Student: A tryptophan stands out on one helix of this site, between a histidine and a nearby tyrosine. The target is a restriction system protein from Alphaproteobacteria, possibly a single domain of it, and the binder is an antibody Fv, numbered sequentially along each chain.

The target sequence: MAIRDVQTLMLPVLREAAADEVRIGDVVERLTNNFHLTSEERSHLLPSGRQTTFANRVHWAKSYLGKAGIVELTRRAHFRITARGREVLAQPPDRIDIKYLTRFPEF

The starting design: VH: QVQLLESGGGLVQPGGSLRLSCAASGFTFSSYDMSWVRQAPGKGLEWVSGIFTEEGSTYYADSVKGRFTISRDNSKNTLYLQMNSLRAEDTAVYYCARDLEPNGLSPVLAYWGQGTLVTVSS VL: QSVLTQPPSASGTPGQRVTISCSGSSSDSEGLLISWYQQLPGTAPKLLIYKNDKRPSGVPDRFSGSKSGTSASLAISGLQSEDEADYYCSAFDYNKHVSVFGGGTKLTVL

Predicted starting complex, target first:
Amino acid sequence: MAIRDVQTLMLPVLREAAADEVRIGDVVERLTNNFHLTSEERSHLLPSGRQTTFANRVHWAKSYLGKAGIVELTRRAHFRITARGREVLAQPPDRIDIKYLTRFPEF
Amino acid sequence: QVQLLESGGGLVQPGGSLRLSCAASGFTFSSYDMSWVRQAPGKGLEWVSGIFTEEGSTYYADSVKGRFTISRDNSKNTLYLQMNSLRAEDTAVYYCARDLEPNGLSPVLAYWGQGTLVTVSS
Amino acid sequence: QSVLTQPPSASGTPGQRVTISCSGSSSDSEGLLISWYQQLPGTAPKLLIYKNDKRPSGVPDRFSGSKSGTSASLAISGLQSEDEADYYCSAFDYNKHVSVFGGGTKLTVL
């Protein structure tokens, strides 16, 4: 089962937040469709049974972007791109990964 | 003066249960990710479990998954490890550890307690 | 789960420089951030290096870390008898959200 890992999801998540404030659940839904996840991938749960694997990885991708100052929380479950995030999108790497994030002092 | 003090270790038979506690002081407990790390006698370090402030998520090493539960009580500044279905290979010193930075999102274990011994023997 | 491989032992004499390696098992290891821990006999581990090459406050600058590709190194210059200890590397699996430790290296100061 080929669910994208956290380090490949950070750039897609940032792009979803580029225009307006977004809700994390809507980002999960849009990326699920954009990556054409199978029904098995969509329903695959973490061992706790409380969250799908894909949703968990999207949440973590958003969290690492937030730690690096690339997005910011606005209100419960909502976030938006920062000025730093717009600079990243102006000259994006092939992927935003943990190594890339270490260039930012907050991370 | 960050302080972490583990307690609740002891001798227990295989199949038994034990709850470890880690009393924390000297920092804003709710702001930091926390881990349990164990070390069997004469062996290396094994990360057992972690609890993250972001998302409130808990994670476990495969060796303990389904048997151990990490939790925290922010009102008591206390981290817990509930250990069920104990086996001889769970015999170890169990350390409580705090991440270096608030909400660090990947454990960098800067502060450690002195550990509490759990012995699983018939 | 990621595997971090360390030599089981290393040795040096006072004043020398010693290195301890930590190798990841896959290409995904290139993105890992490595921490190093020292464990003196009978004590809890102590953080020496984090994020591959950073020292927390209070750690002498004769301890240094580096990483190239899937391989990381801890270097100890000006080796002292009190450096005799076990040394562990560690990394975080960003997909499974679990940490792993290397098997440890026992450093002997001759």

What surrounds that tryptophan?

Tutor: It is target Trp60, and heavy-chain Phe52, Tyr59 and Leu105 rest against it, along with light-chain His97. The light chain also reaches target Asp5, Val6, Tyr64 and Ile98. These structures and outcomes all come from a prediction model, with no binding measured.

Student: The first trial puts isoleucine in place of heavy-chain Phe52. What happens?

Tutor: It scores level with the starting design, which remains the running best. Isoleucine lies against target Trp60 as the ring does, suggesting that a branched hydrocarbon can serve here. Elsewhere, light-chain backbone hydrogen bonds to target Gln7 and Lys99 appear, while the salt bridge from heavy-chain Glu101 to target Lys67 is among the losses.

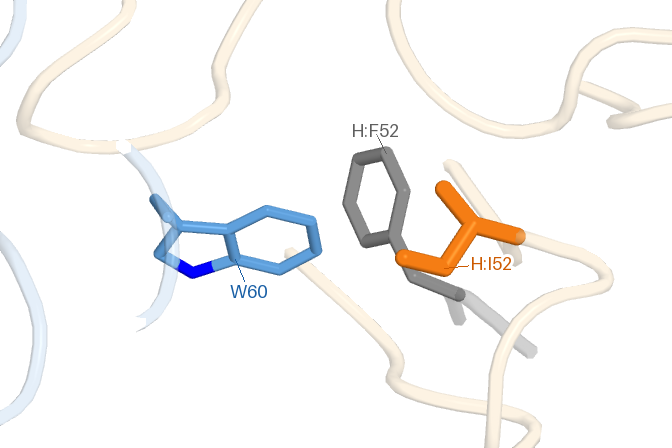
Isoleucine in place of heavy-chain Phe52 beside target Trp60, with the old side chain gray, the new one orange and the target's residues blue. Only one of the repeated predictions is pictured each time, with dashes for its possible hydrogen bonds; the description keeps to bonds found in a majority of the models.

Student: What about glutamate in place of light-chain Leu33?

Tutor: Predicted affinity falls, so leucine stays. Leucine nestles against target Ile98 and Thr102, whereas glutamate only grazes Thr102. A carboxylate is costly to take out of water, and this largely nonpolar patch probably offers little in return.

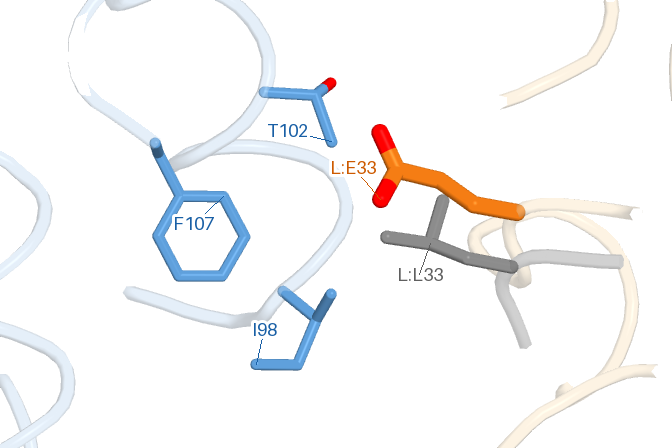
Glutamate in place of light-chain Leu33, with target Ile98, Thr102 and Phe107.

Student: And arginine in place of heavy-chain Leu105?

Tutor: Predicted affinity holds steady, and the replacement is not kept. Leucine sits against target Trp60, Ser63 and Tyr64, with a backbone hydrogen bond to Tyr64. Arginine preserves that bond and the aromatic contacts and adds a hydrogen bond to Ser63, but brings its positive charge near target Lys67. Light-chain His97 also loses its hydrogen bond to Trp60, so gains and costs may cancel.

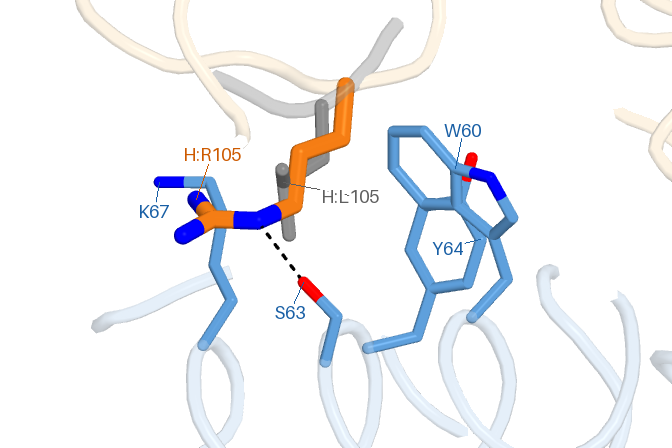
Arginine in place of heavy-chain Leu105, with target Trp60, Ser63, Tyr64 and Lys67.

Student: The next trial combines tryptophan in place of heavy-chain Phe52 with tyrosine in place of light-chain His97. How does it fare?

Tutor: It scores far below the running best, and both are dropped. The original residues both touch target Trp60, and the histidine hydrogen-bonds to it. With the replacements, the model cannot place the antibody reliably, so there are no new contacts to read. Larger rings might crowd Trp60, but neither replacement can be blamed individually.

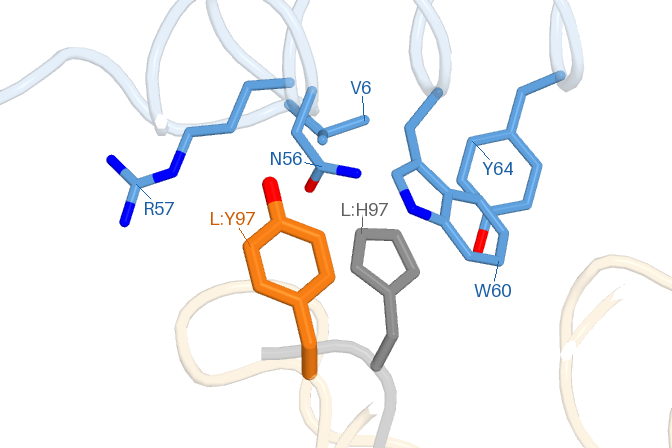
Tyrosine in place of light-chain His97, with target Val6, Asn56, Arg57, Trp60 and Tyr64.

Student: What does aspartate in place of light-chain Asn95 do?

Tutor: Predicted affinity rises, making this the running best. Asparagine hydrogen-bonds to target Asp5 and the backbone of Val6, and touches Arg57. Aspartate gives up the Asp5 bond and the Arg57 contact, but bonds to the backbone of both Val6 and Gln7 and to the Gln7 side chain. Light-chain His97 also switches its hydrogen bond from target Trp60 to Tyr64.

Student: Even with target Asp5 carrying the same charge?

Tutor: Yes. Backbone NH groups at the start of a helix are good partners for a carboxylate, and that plausibly outweighs the repulsion.

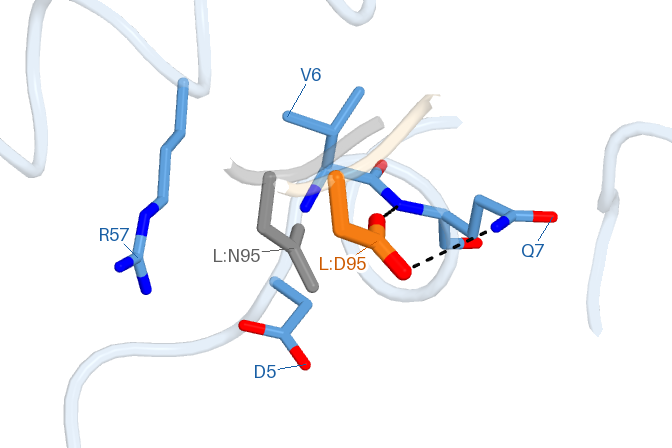
Aspartate in place of light-chain Asn95, with target Asp5, Val6, Gln7 and Arg57.

Student: Next door, how about isoleucine in place of light-chain Tyr94?

Tutor: That is expected to hurt, so tyrosine stays. Both residues meet target Tyr64 and Ile98, and isoleucine even reaches Val6 and Gln7, but light-chain His97 loses its bond to Tyr64. A flat ring may fit this spot better than a branched side chain, however many neighbors the latter touches.

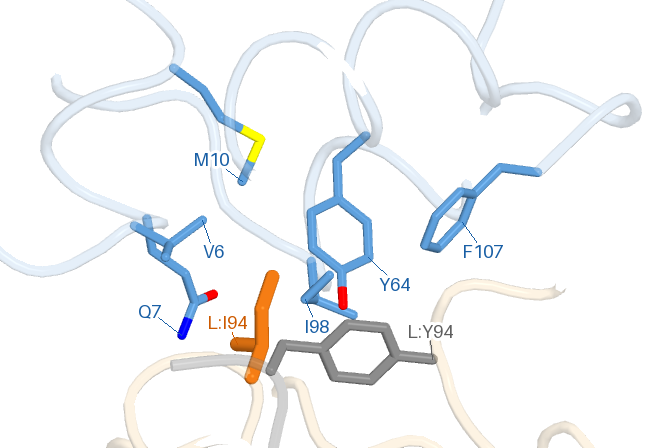
Isoleucine in place of light-chain Tyr94, with target Val6, Gln7, Met10, Tyr64, Ile98 and Phe107.

Student: And asparagine in place of light-chain Gly31?

Tutor: The design scores about the same, and glycine remains. Glycine only brushes target Ile98 and Lys99. Asparagine extends that glancing contact to Arg95 and Asp97, apparently without gripping anything.

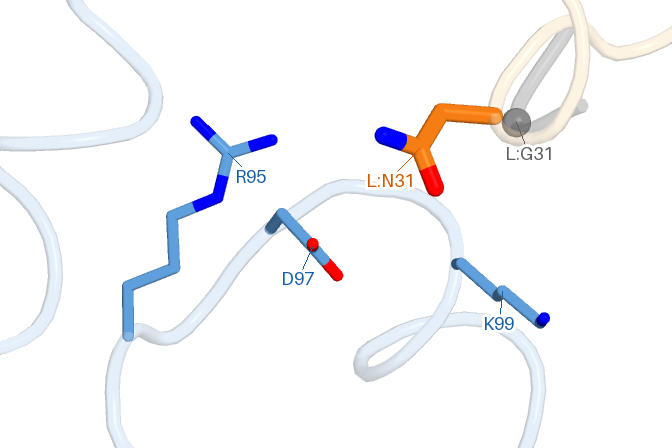
Asparagine in place of light-chain Gly31, near target Arg95, Asp97 and Lys99.

Student: What comes of phenylalanine in place of light-chain Tyr94?

Tutor: It is expected to make little difference, and the running best keeps tyrosine. Phenylalanine lies against target Tyr64 and Ile98 just as tyrosine does. Taken with the isoleucine trial, this suggests that the ring matters and the hydroxyl is dispensable.

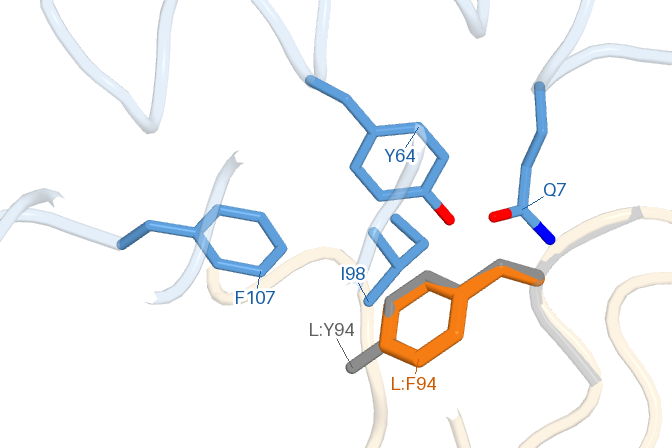
Phenylalanine in place of light-chain Tyr94, with target Gln7, Tyr64, Ile98 and Phe107.

Student: How does leucine in place of heavy-chain Glu55 turn out?

Tutor: It scores above the running best and is carried forward. Although the glutamate touches target His59 in the starting design, by now it has no stable contact. Leucine settles against Gln51 and His59. The face of a histidine ring and the methylenes of glutamine can both accept a nonpolar partner, which likely explains the gain.

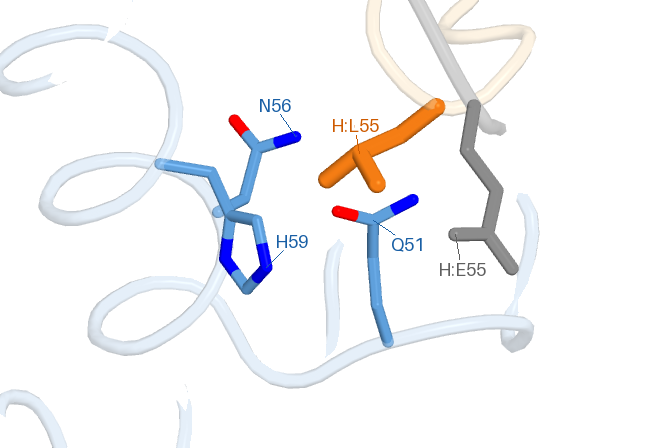
Leucine in place of heavy-chain Glu55, with target Gln51, Asn56 and His59.

Student: With that leucine present, what does phenylalanine in place of light-chain Tyr94 do?

Tutor: Again predicted affinity hardly moves, and tyrosine stays. Either ring meets target Tyr64 and Ile98, so the hydroxyl looks optional in this background too.

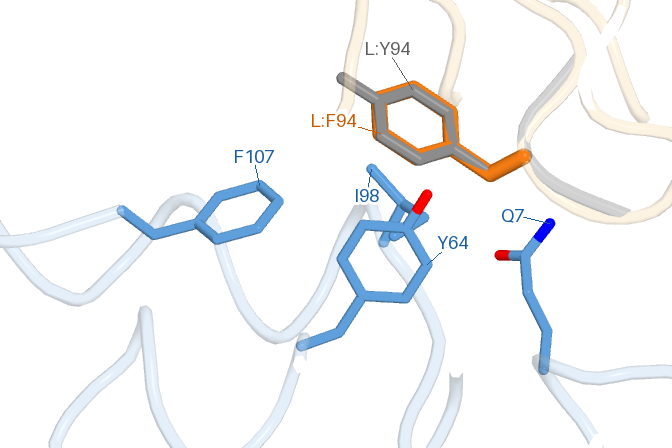
Phenylalanine in place of light-chain Tyr94, shown with target Gln7, Tyr64, Ile98 and Phe107.

Student: What about aspartate in place of heavy-chain Gly56?

Tutor: It scores on a par with the running best and is left behind. Glycine has no lasting contact, while aspartate makes a hydrogen bond to target Arg50. That bond uses the binder's backbone, so the new charge seems to find no partner.

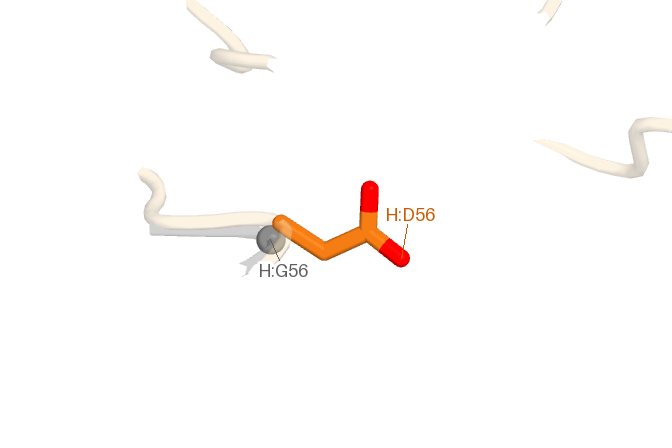
Aspartate in place of heavy-chain Gly56, with no target residue close enough to be drawn.

Student: And isoleucine in place of heavy-chain Thr58?

Tutor: Predicted affinity is essentially unchanged, so threonine remains. Threonine skims target Ser48, and isoleucine skims both Ser48 and Arg50. At this edge, the extra hydrocarbon probably buries too little surface to matter.

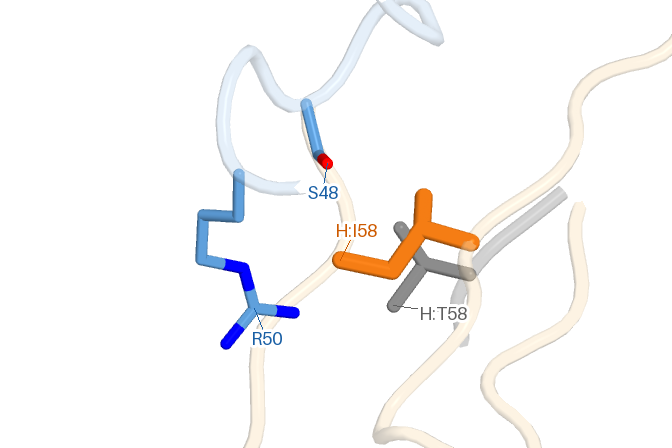
Isoleucine in place of heavy-chain Thr58, near target Ser48 and Arg50.

Student: What happens with glutamine in place of heavy-chain Asn103?

Tutor: It is expected neither to help nor to hurt, and it is not adopted. Both amides make only faint contact with target Lys67, so the added length seems to buy nothing. Heavy-chain Tyr59 stops resting against target Trp60, without an evident cost.

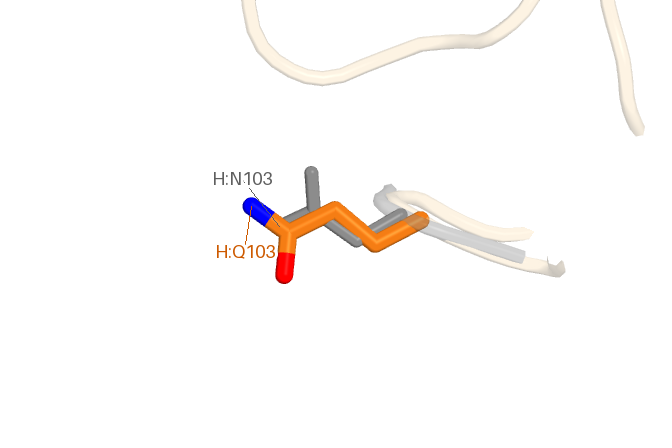
Glutamine in place of heavy-chain Asn103, with no target residue near enough to be drawn.

Student: Now a trial pairs isoleucine in place of heavy-chain Val108 with aspartate in place of light-chain Glu30. What is the outcome?

Tutor: Together they are expected to help, and both enter the running best. Heavy-chain position 108 has no consistent target contact with either residue, and light-chain position 30 forms a salt bridge with target Lys99 before and after. The contacts therefore do not explain the gain. A shorter acid might steady the bridge, or isoleucine might support its loop, but the trial cannot separate them.

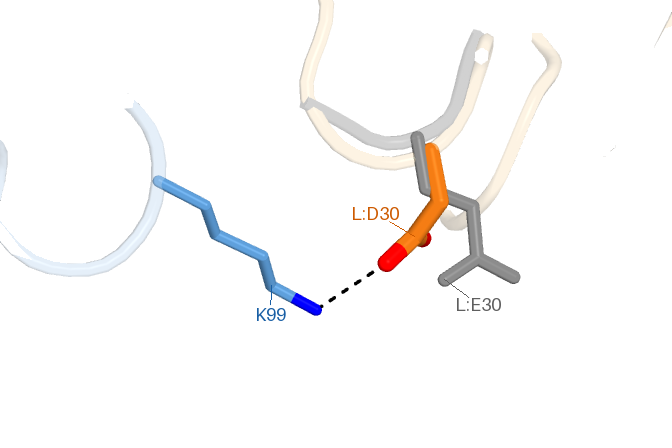
Aspartate in place of light-chain Glu30, with target Lys99.

Student: What about proline in place of heavy-chain Leu55, together with asparagine in place of light-chain Asp95?

Tutor: Predicted affinity falls sharply, and neither is kept. Proline touches target Trp60 but abandons leucine's contacts with Gln51 and His59. Asparagine retains the backbone bonds to target Val6 and Gln7 but loses the bond to the Gln7 side chain. Heavy-chain Glu54 also leaves Trp60 and gains a salt bridge with target Lys62. The earlier trial at position 95 suggests asparagine contributes to the drop, and proline may distort its loop, but their shares are unknown.

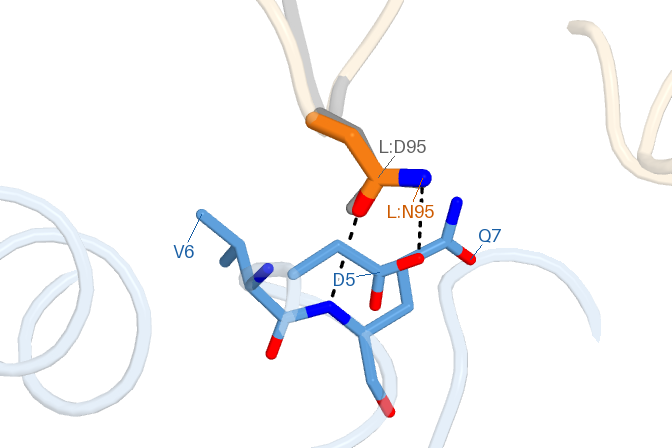
Asparagine in place of light-chain Asp95, with target Asp5, Val6 and Gln7.

Student: And glutamate in place of light-chain Asp95?

Tutor: It scores below the running best, so aspartate stays. Glutamate keeps the same hydrogen bonds to target Val6 and Gln7, yet contacts vanish elsewhere: heavy-chain Leu55 with target Gln51, heavy-chain Ser57 with target Asn56, and light-chain Leu33 with target Ile98. The longer side chain may keep its bonds only by nudging the whole antibody.

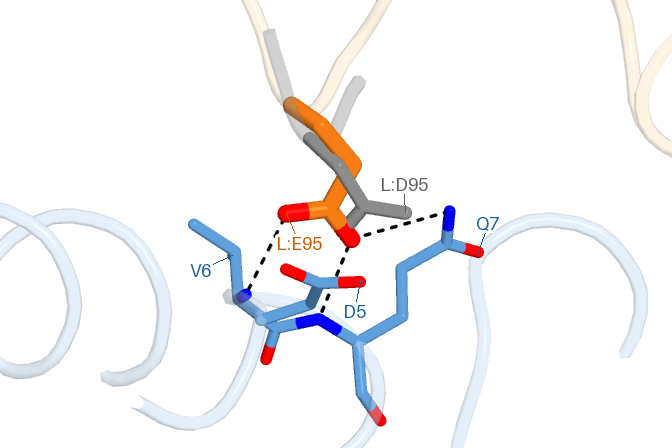
Glutamate in place of light-chain Asp95, with target Asp5, Val6 and Gln7.

Student: Which design is best overall?

Tutor: The one carrying heavy-chain Leu55 and Ile108 with light-chain Asp30 and Asp95. It scores far above the starting design, and its interface is predicted with confidence.

Its sequence: VH: QVQLLESGGGLVQPGGSLRLSCAASGFTFSSYDMSWVRQAPGKGLEWVSGIFTELGSTYYADSVKGRFTISRDNSKNTLYLQMNSLRAEDTAVYYCARDLEPNGLSPILAYWGQGTLVTVSS VL: QSVLTQPPSASGTPGQRVTISCSGSSSDSDGLLISWYQQLPGTAPKLLIYKNDKRPSGVPDRFSGSKSGTSASLAISGLQSEDEADYYCSAFDYDKHVSVFGGGTKLTVL

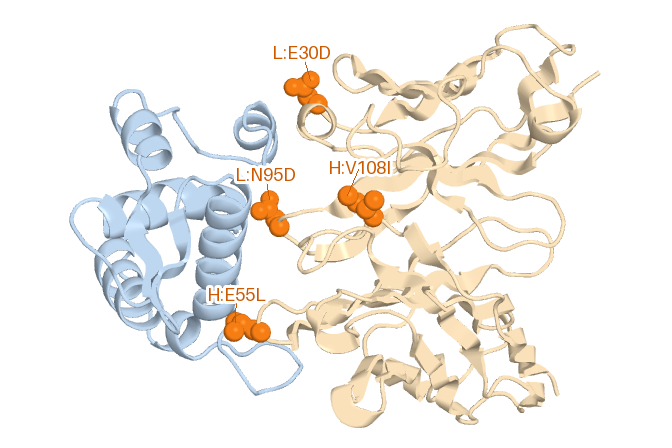
The whole final complex, with the target pale blue, the binder pale orange and the side chains that differ from the start as orange spheres.

Student: So what does this target want from a binder?

Tutor: The predictions favor a snug, largely nonpolar surround for target Trp60 and Tyr64, supplied by heavy-chain Phe52, Tyr59 and Leu105 and light-chain His97. Isoleucine at heavy-chain 52 and arginine at heavy-chain 105 are tolerated. They also favor an aromatic ring at light-chain 94, leucine at light-chain 33 against target Ile98 and Thr102, and leucine at heavy-chain 55 against target Gln51 and His59.

Among polar contacts, they favor aspartate at light-chain 95, a short acid that meets target Val6 and Gln7. Light-chain Asp30 and heavy-chain Glu101 pair with target Lys99 and Lys67, though the predicted benefit of Asp30 is seen only alongside heavy-chain Ile108. The replacements tried at light-chain 31 and heavy-chain 56, 58 and 103 offer little.

The predictions argue against glutamate at light-chain 33 or 95, isoleucine at light-chain 94, and a return to asparagine at light-chain 95, especially with proline at heavy-chain 55. They also disfavor enlarging the rings at heavy-chain 52 and light-chain 97 together beside target Trp60.